Fitting a minibinder to a Fodinibius nucleotidyltransferase domain-containing protein

This site on a nucleotidyltransferase domain-containing protein from Fodinibius poses a problem of mixed chemistry. Its largely helical surface sets aromatic rings among hydroxyl groups and charges, so a binder must cover greasy patches without stranding polar groups away from water. All structures and effects on binding here are computed, not measured.

Target sequence: MKTGTKKEIQKVLRDFFSDKEQVIFVYLFGSIVDKKVFRDIDVAVYMKDIPDIISQGKLQAQLDNLLDKNVDLVLLNRLPTKNPAFAYEIMTKGELLQNKDQSIHTKYKSRVFSYYFDTAYLREQFEDAFKMRMKTQKFGERNYG

Starting binder, 92 residues: DDDARRVSEDFLALIRRNPTARRVNLLWRKVVFDAVAAAEDGGDGDGLTPDSAFKAFLSNPEGARAWAKLDPESRKTLKPHFEAYLAFLQSP

The predicted pose of the binder on its target:
Amino acid sequence: MKTGTKKEIQKVLRDFFSDKEQVIFVYLFGSIVDKKVFRDIDVAVYMKDIPDIISQGKLQAQLDNLLDKNVDLVLLNRLPTKNPAFAYEIMTKGELLQNKDQSIHTKYKSRVFSYYFDTAYLREQFEDAFKMRMKTQKFGERNYG
Amino acid sequence: DDDARRVSEDFLALIRRNPTARRVNLLWRKVVFDAVAAAEDGGDGDGLTPDSAFKAFLSNPEGARAWAKLDPESRKTLKPHFEAYLAFLQSP
Repeated sequence: MKTGTKKEIQKVLRDFFSDKEQVIFVYLFGSIVDKKVFRDIDVAVYMKDIPDIISQGKLQAQLDNLLDKNVDLVLLNRLPTKNPAFAYEIMTKGELLQNKDQSIHTKYKSRVFSYYFDTAYLREQFEDAFKMRMKTQKFGERNYG
Repeated sequence: DDDARRVSEDFLALIRRNPTARRVNLLWRKVVFDAVAAAEDGGDGDGLTPDSAFKAFLSNPEGARAWAKLDPESRKTLKPHFEAYLAFLQSP
């Protein structure tokens, strides 16, 4: 299906996911949310049961055939433990496209917040050590936070 | 956002150095999560406000005792994070 506008893409994706019983909630993120011009569609999904790699690949292929743009599928289920900063970014800067279960959604957000701040404690310690090493070795400082 | 970054840095510094602050943060998250979940199950359309969330937290005796043990500066550092958690939990 050819789609040119964010609203058209949102509708197509909502319709696609609405009859997927395994999909509980869906976020859009990345350039489709952040920019006026975008090439790729970043979609994050939370599923009732965590799919195996083959099932996830089939879902990815269905999405690729649904739109005339590249669709990058991210599975949210394990993301808070695997990459808490990325999960937090999706929840704070992403756009909730569909939500079929508020209780599951609320539990997920609590988990994202907790894992993000639990690991931020350790990340801060490593970042401080890295900055001290760079000063001692007189490397150029990367300047944007 | 400079304010959000500064609040996060102050929070992380406090959590690193202060075991009581770590305990208060965990108790806050548990009490507020339970209150939000209960409101959702009860069919209330409205979420918690920062004031009602603090009331719920302080109604828990363990929460009240842990909060009372904190110095005033630690309390000021934690409050913005507590409000951020509540807002995050209730956002779309």

The binder approaches with its first, second and fifth helices and its tail. Mutations are always in the binder, and each design is made from, and compared with, the best design so far.

The first design combines Tyr85Thr and Phe88Asn in the fifth helix. Tyr85 hydrogen-bonds to target Ser110 and rests against Phe113, while Phe88 sits in a pocket of target Tyr88, Met91, Thr92, Lys109, Val112 and Phe113. Modeling suggests that the binder loses much of its affinity. No reliable bound arrangement emerges, plausibly because small polar side chains cannot replace the buried rings.

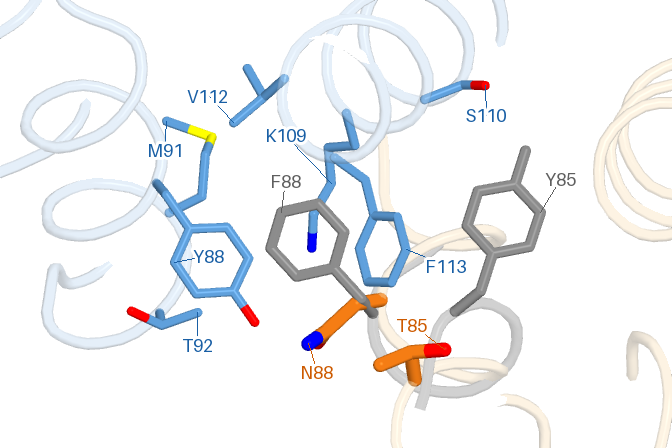
Phe88Asn and Tyr85Thr overlaid on the earlier pose, with old side chains gray, new ones orange, and target residues, including Tyr88, Ser110 and Phe113, blue. Here and below, any dashes link polar atoms that lie close in one sampled model; some don't hold up in repeat predictions, and the text doesn't count them.

Tyr85Asp and Leu89Tyr replace the same tyrosine and a leucine lying against target Thr106, Lys109 and Ser110. All told, this variant is predicted to bind far more weakly. Its placement is uncertain, but a charge beside target Phe113 and a bulkier residue at binder position 89 could each be costly.

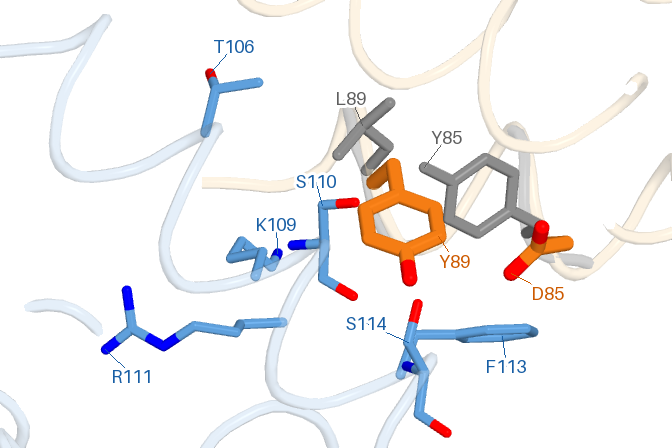
Leu89Tyr and Tyr85Asp overlaid on the earlier pose, near target Thr106, Lys109, Ser110 and Phe113.

In the second helix, Ala37Gln changes a residue with no lasting contact, and Glu40Gln changes one that touches target Gln102 and hydrogen-bonds to Thr106. With both included, the binder is expected to outbind the starting design, and both are carried forward. Gln37 hydrogen-bonds to the backbone and side chain of target Ser103, while Gln40 keeps the bond to Thr106. The amide's reach to a new partner probably helps.

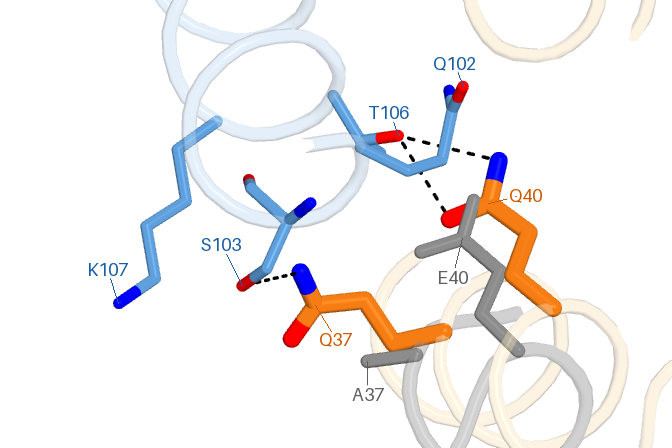
Glu40Gln and Ala37Gln beside target Gln102, Ser103, Thr106 and Lys107.

The next design carries Phe11Asn, Ile15Phe, Val36Tyr and Phe88Asp. Phe11 grazes target Phe117 and Asp118, Ile15 meets Tyr121, Val36 brushes Thr106, and Phe88 fills the pocket. With these introduced, predicted affinity falls sharply, and no convincing complex forms. A carboxylate in the largely nonpolar pocket is a likely cause, though the other mutations may contribute.

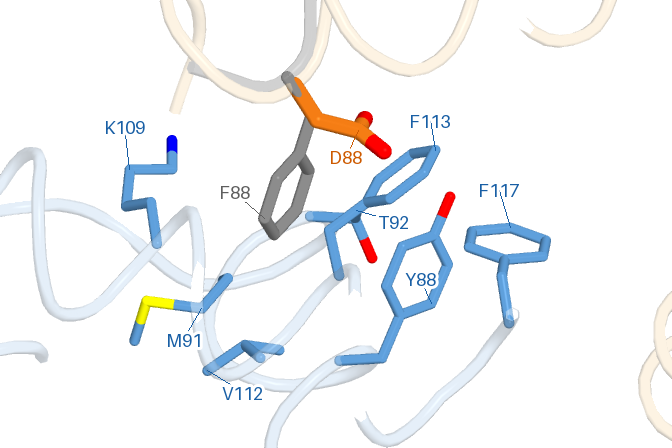
Phe88Asp overlaid on the earlier pose, among target Tyr88, Met91, Val112 and Phe113.

Arg22Ile and Arg29His remove two arginines. Arg22 hydrogen-bonds to target Tyr121, while Arg29 touches Phe113, bonds to Ser114 and forms a salt bridge with Asp118. Put simply, the modeled binder sticks about as before, and the pair is not kept. Ile22 has no stable partner and His29 retains only Phe113, but binder Asn25 and His81 gain hydrogen bonds to target Asp118, which may compensate.

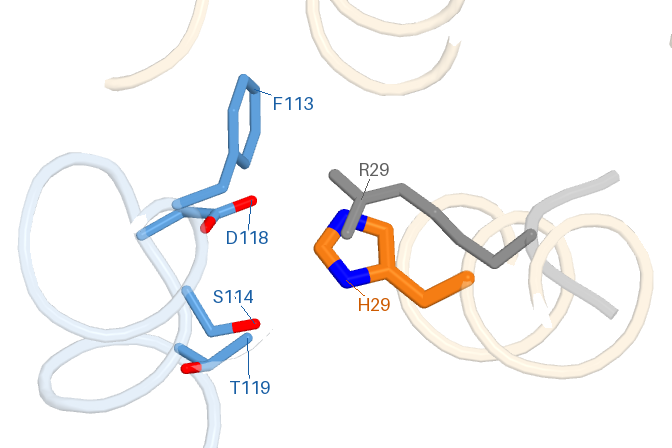
Arg29His with target Phe113, Ser114, Asp118 and Thr119.

Phe11Gln and Phe33Trp alter the ring that skims target Phe117 and Asp118 and the ring that covers Thr106, Lys107 and Ser110. For this binder, predicted association is strongly disfavored relative to the best design so far. There is no dependable pose to inspect. Tryptophan may be too large for its place, or glutamine may remove useful nonpolar bulk from the first helix.

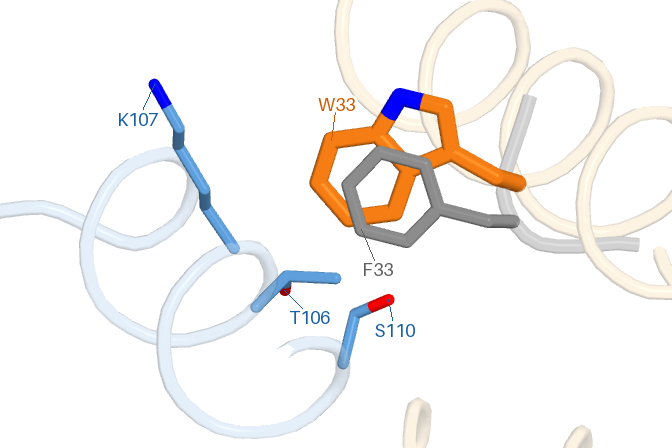
Phe33Trp facing target Thr106, Lys107 and Ser110.

Gln40Asn shortens the amide that meets target Gln102 and Thr106, and Phe88Trp enlarges the ring in the pocket. Modeling suggests that the binder loses affinity. Asn40 keeps its partners, and Trp88 holds the pocket contacts while adding a hydrogen bond to the backbone of target Lys109. However, binder Pro92 loses target Tyr27, Leu96 and Lys109, so the larger ring may fit at the tail's expense.

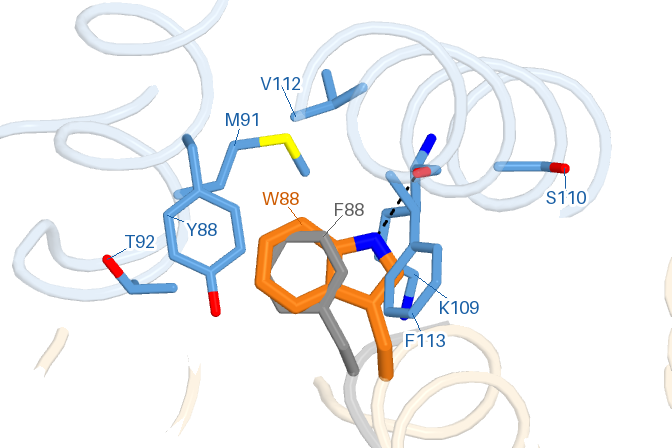
Phe88Trp among target Tyr88, Met91, Thr92, Lys109, Val112 and Phe113.

Ser8Glu and Glu9Arg lie in the first helix, where Ser8 touches target Phe117 and Glu9 has no regular partner. All told, the variant is predicted to bind much more strongly, and it becomes the best design so far. Glu8 stays against Phe117 and hydrogen-bonds to target Tyr116, while Arg9 remains off the interface. The added reach may help, as may the altered charges along the helix, but the contacts alone hardly explain so large a gain.

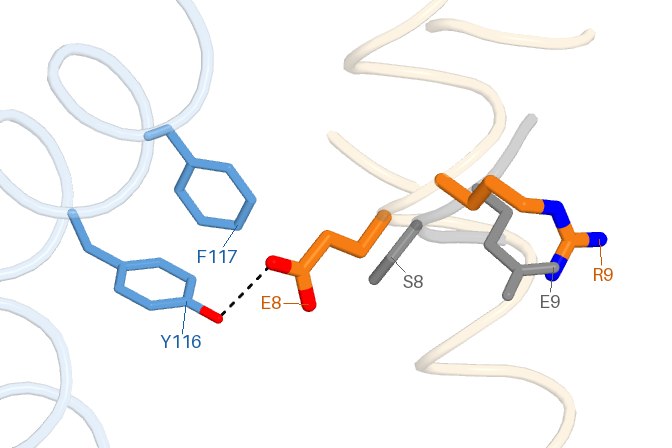
Ser8Glu and Glu9Arg with target Tyr116 and Phe117.

Glu8Asp shortens that glutamate, and Tyr85Leu replaces the ring that meets target Ser110 and Phe113. As long as both are included, the binder is expected to fall far short of the best design so far. Asp8 and Leu85 still touch Phe117 and Phe113 respectively, but the hydrogen bonds to Tyr116 and Ser110 disappear, as does the one from binder Arg29 to target Ser114. Both replacements may be too short to fit well.

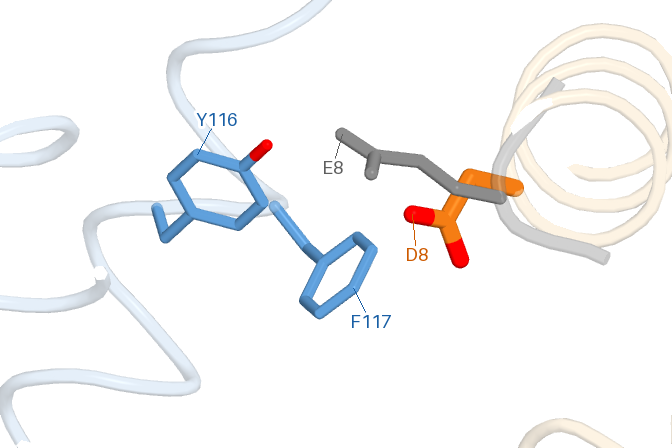
Glu8Asp beside target Tyr116 and Phe117.

Phe11Tyr, Ala68Gly, Asp71Ser and Ala84Leu come together. Phe11 rests on target Phe117, Ala84 just reaches Phe113, and the other two make no persistent contact. With these introduced, computed affinity rises, and all four are kept. Tyr11 stays on Phe117, and Leu84 spans Phe113 and Phe117, so fuller burial of those rings is a plausible reason. Binder Glu8 loses its bond to target Tyr116, which suggests that bond is dispensable.

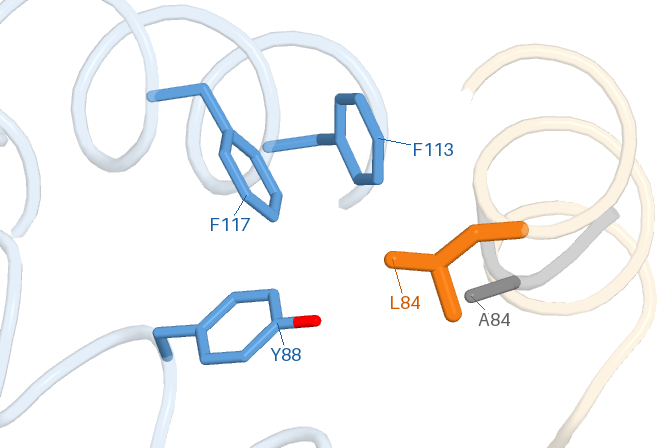
Ala84Leu with target Tyr88, Phe113 and Phe117.

Gln40Arg changes the partner of target Gln102 and Thr106, and Ser91Gly changes a tail residue that bonds to Lys109 through both backbone and side chain. Put simply, the pair is predicted to make the binder stick less tightly. Arg40 keeps only the Gln102 contact and Gly91 only the backbone bond, so the missing side-chain hydrogen bonds probably matter.

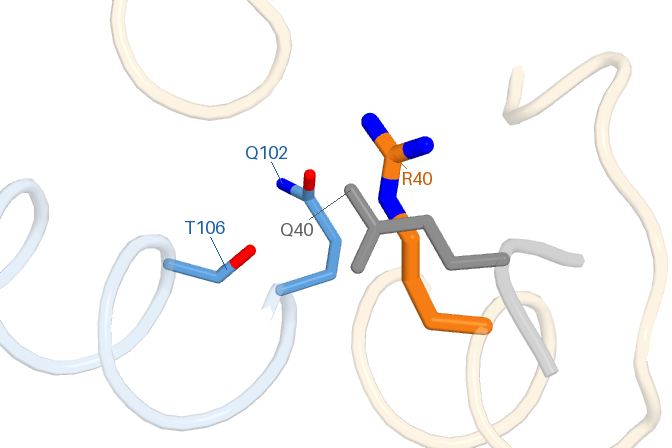
Gln40Arg near target Gln102 and Thr106.

Another design joins Arg29Leu, Phe33Val, Val36Leu and Phe88Val. Arg29 engages target Ser114 and Asp118, Phe33 covers Thr106, Lys107 and Ser110, Val36 lightly touches Thr106, and Phe88 occupies the pocket. For this binder, modeled association is heavily disfavored, and no trustworthy placement results. Valine probably leaves the pocket underfilled, although its effect cannot be separated from the rest.

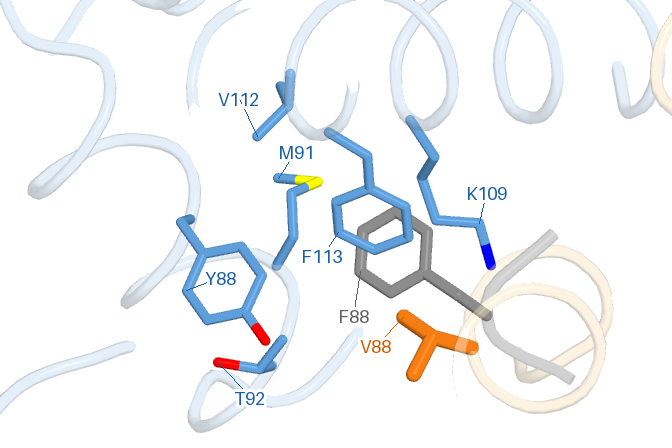
Phe88Val among target Tyr88, Met91, Val112 and Phe113.

Arg29Met and Gln40Val put nonpolar side chains in place of those bonding to target Ser114 and Asp118, and to Thr106. Modeling suggests that affinity drops. Met29 lies against Phe113 and Ser114, and Val40 against Gln102, with none of those polar bonds. Binder Leu84 also leaves target Phe113 and Phe117. Since an earlier design tolerates losing Arg29, the Thr106 bond or the disturbed packing may count for more.

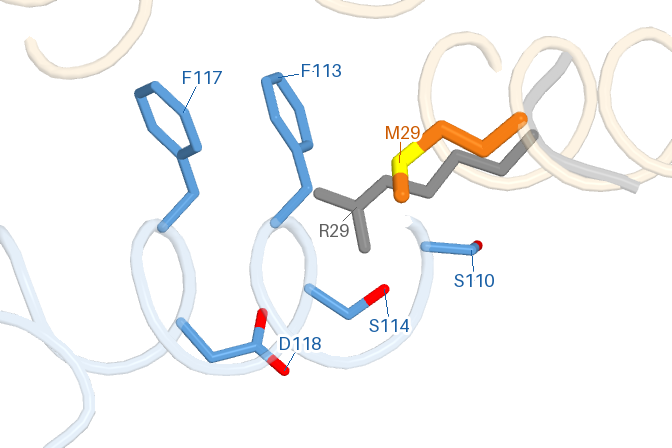
Arg29Met with target Phe113, Ser114, Phe117 and Asp118.

His81Asp and Tyr85Leu change fifth-helix residues that touch target Phe113 and Phe117, and Ser110 and Phe113, respectively. All told, the variant is computed to bind far more weakly. Asp81 only grazes Phe113, Leu85 keeps Phe113 but loses Ser110, and binder Leu84 slips off Phe113. A short, charged side chain is probably a poor cover for this aromatic patch.

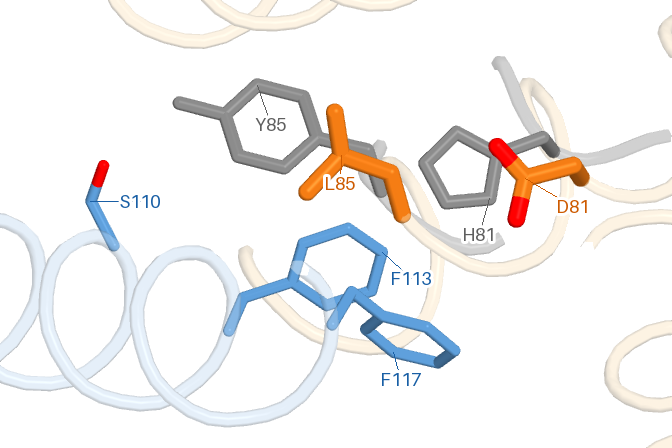
Tyr85Leu and His81Asp facing target Ser110, Phe113 and Phe117.

Val36Glu, at a residue on the fringe of target Thr106, is next paired with Tyr85Leu, over Ser110 and Phe113. With both included, the binder is expected to underperform the best design so far by a wide margin, and its pose is unresolved. Leu85 recurs in heavy losses, which makes it suspect, but it never appears alone.

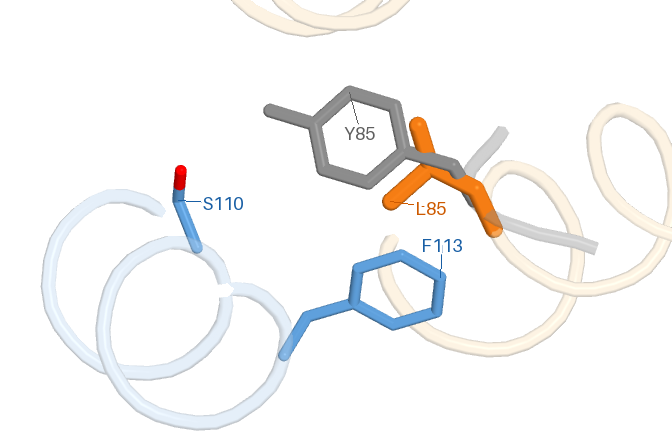
Tyr85Leu beside target Ser110 and Phe113.

Phe33Leu and Tyr85Met replace the ring over target Thr106, Lys107 and Ser110 and the ring over Ser110 and Phe113. With these introduced, predicted affinity rises, and both are carried forward. Leu33 keeps Thr106 and Ser110, Met85 keeps Phe113, and binder Gln37 settles against target Thr106 and Lys107. The tyrosine's hydrogen bond is evidently not required here. Flexible, unbranched methionine may fit where leucine does not, and the smaller Leu33 may let the second helix sit closer.

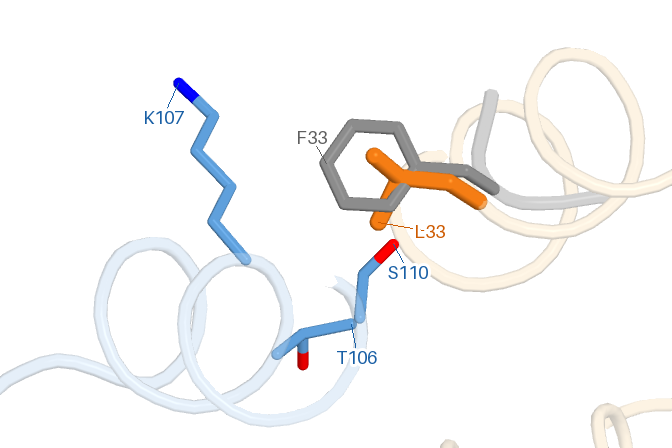
Phe33Leu facing target Thr106, Lys107 and Ser110.

Leu12Ala trims a residue touching target Ala120, and Asn25Val changes one with no consistent contact. Put simply, the modeled binder sticks less tightly. Ala12 still meets Ala120, Val25 stays unengaged, and binder Glu8 even gains contacts with target Tyr116 and Ala120. The contacts do not explain this loss.

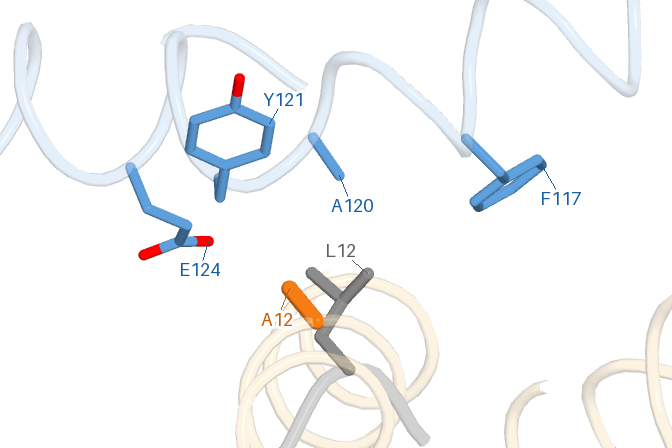
Leu12Ala with target Phe117, Ala120, Tyr121 and Glu124.

Arg16Lys changes a residue that lies against and hydrogen-bonds to target Tyr121, and Phe88Leu changes the pocket's occupant. For the binder carrying both, predicted association is strongly disfavored. Lys16 touches Tyr121 without the bond, and Leu88 meets only Phe113 and Phe117. Vacating most of the pocket is the likelier cause, though the lysine may share in it.

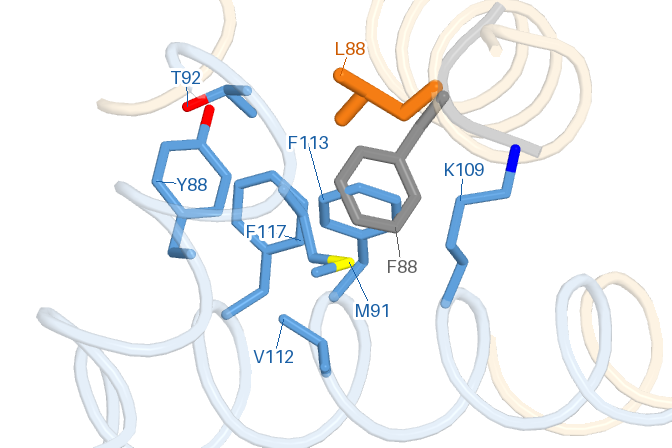
Phe88Leu with target Tyr88, Met91, Val112, Phe113 and Phe117.

The best design overall carries Ser8Glu, Glu9Arg, Phe11Tyr, Phe33Leu, Ala37Gln, Glu40Gln, Ala68Gly, Asp71Ser, Ala84Leu and Tyr85Met. It is predicted to bind far better than the start, with a confidently modeled interface.

Its sequence: DDDARRVERDYLALIRRNPTARRVNLLWRKVVLDAVQAAQDGGDGDGLTPDSAFKAFLSNPEGARAWGKLSPESRKTLKPHFELMLAFLQSP

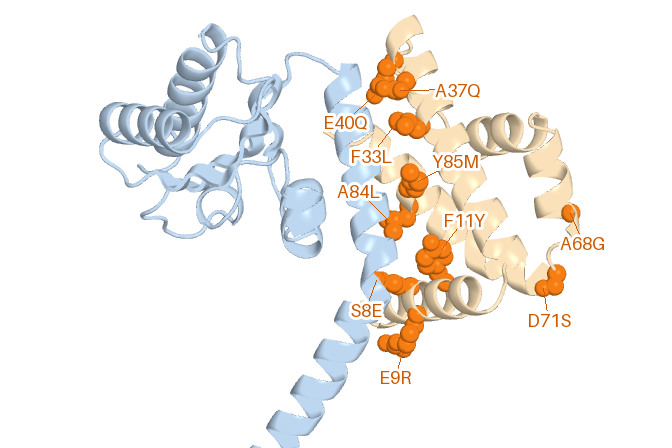
The whole final complex, with the target pale blue, the binder pale orange, and side chains that differ from the start as orange spheres.

The predictions favor a nonpolar center on the binder's fifth helix. Phe88 fills the pocket around target Tyr88, Met91 and Val112, while binder His81, Leu84 and Met85 cover the patch formed by target Phe113 and Phe117. From the first helix, they favor Glu8 and an aromatic residue at position 11 against target Phe117, Leu12 against Ala120, and Arg16 against Tyr121. From the second, they favor leucine at position 33, accompanied by Met85, and glutamines at 37 and 40 that reach target Ser103 and Thr106. In the tail, Ser91 and Pro92 are worth preserving for their hold on target Lys109, Tyr27 and Leu96. The salt bridge from binder Arg29 appears more negotiable.

Every design that replaces binder Phe88 is predicted to bind worse, the one with tryptophan least severely. The predictions also argue against aspartate at binder position 81, threonine, aspartate or leucine at 85, tryptophan at 33, and side chains at 40 that give up the bond to target Thr106. Because all these mutations come in combinations, each preference remains an inference.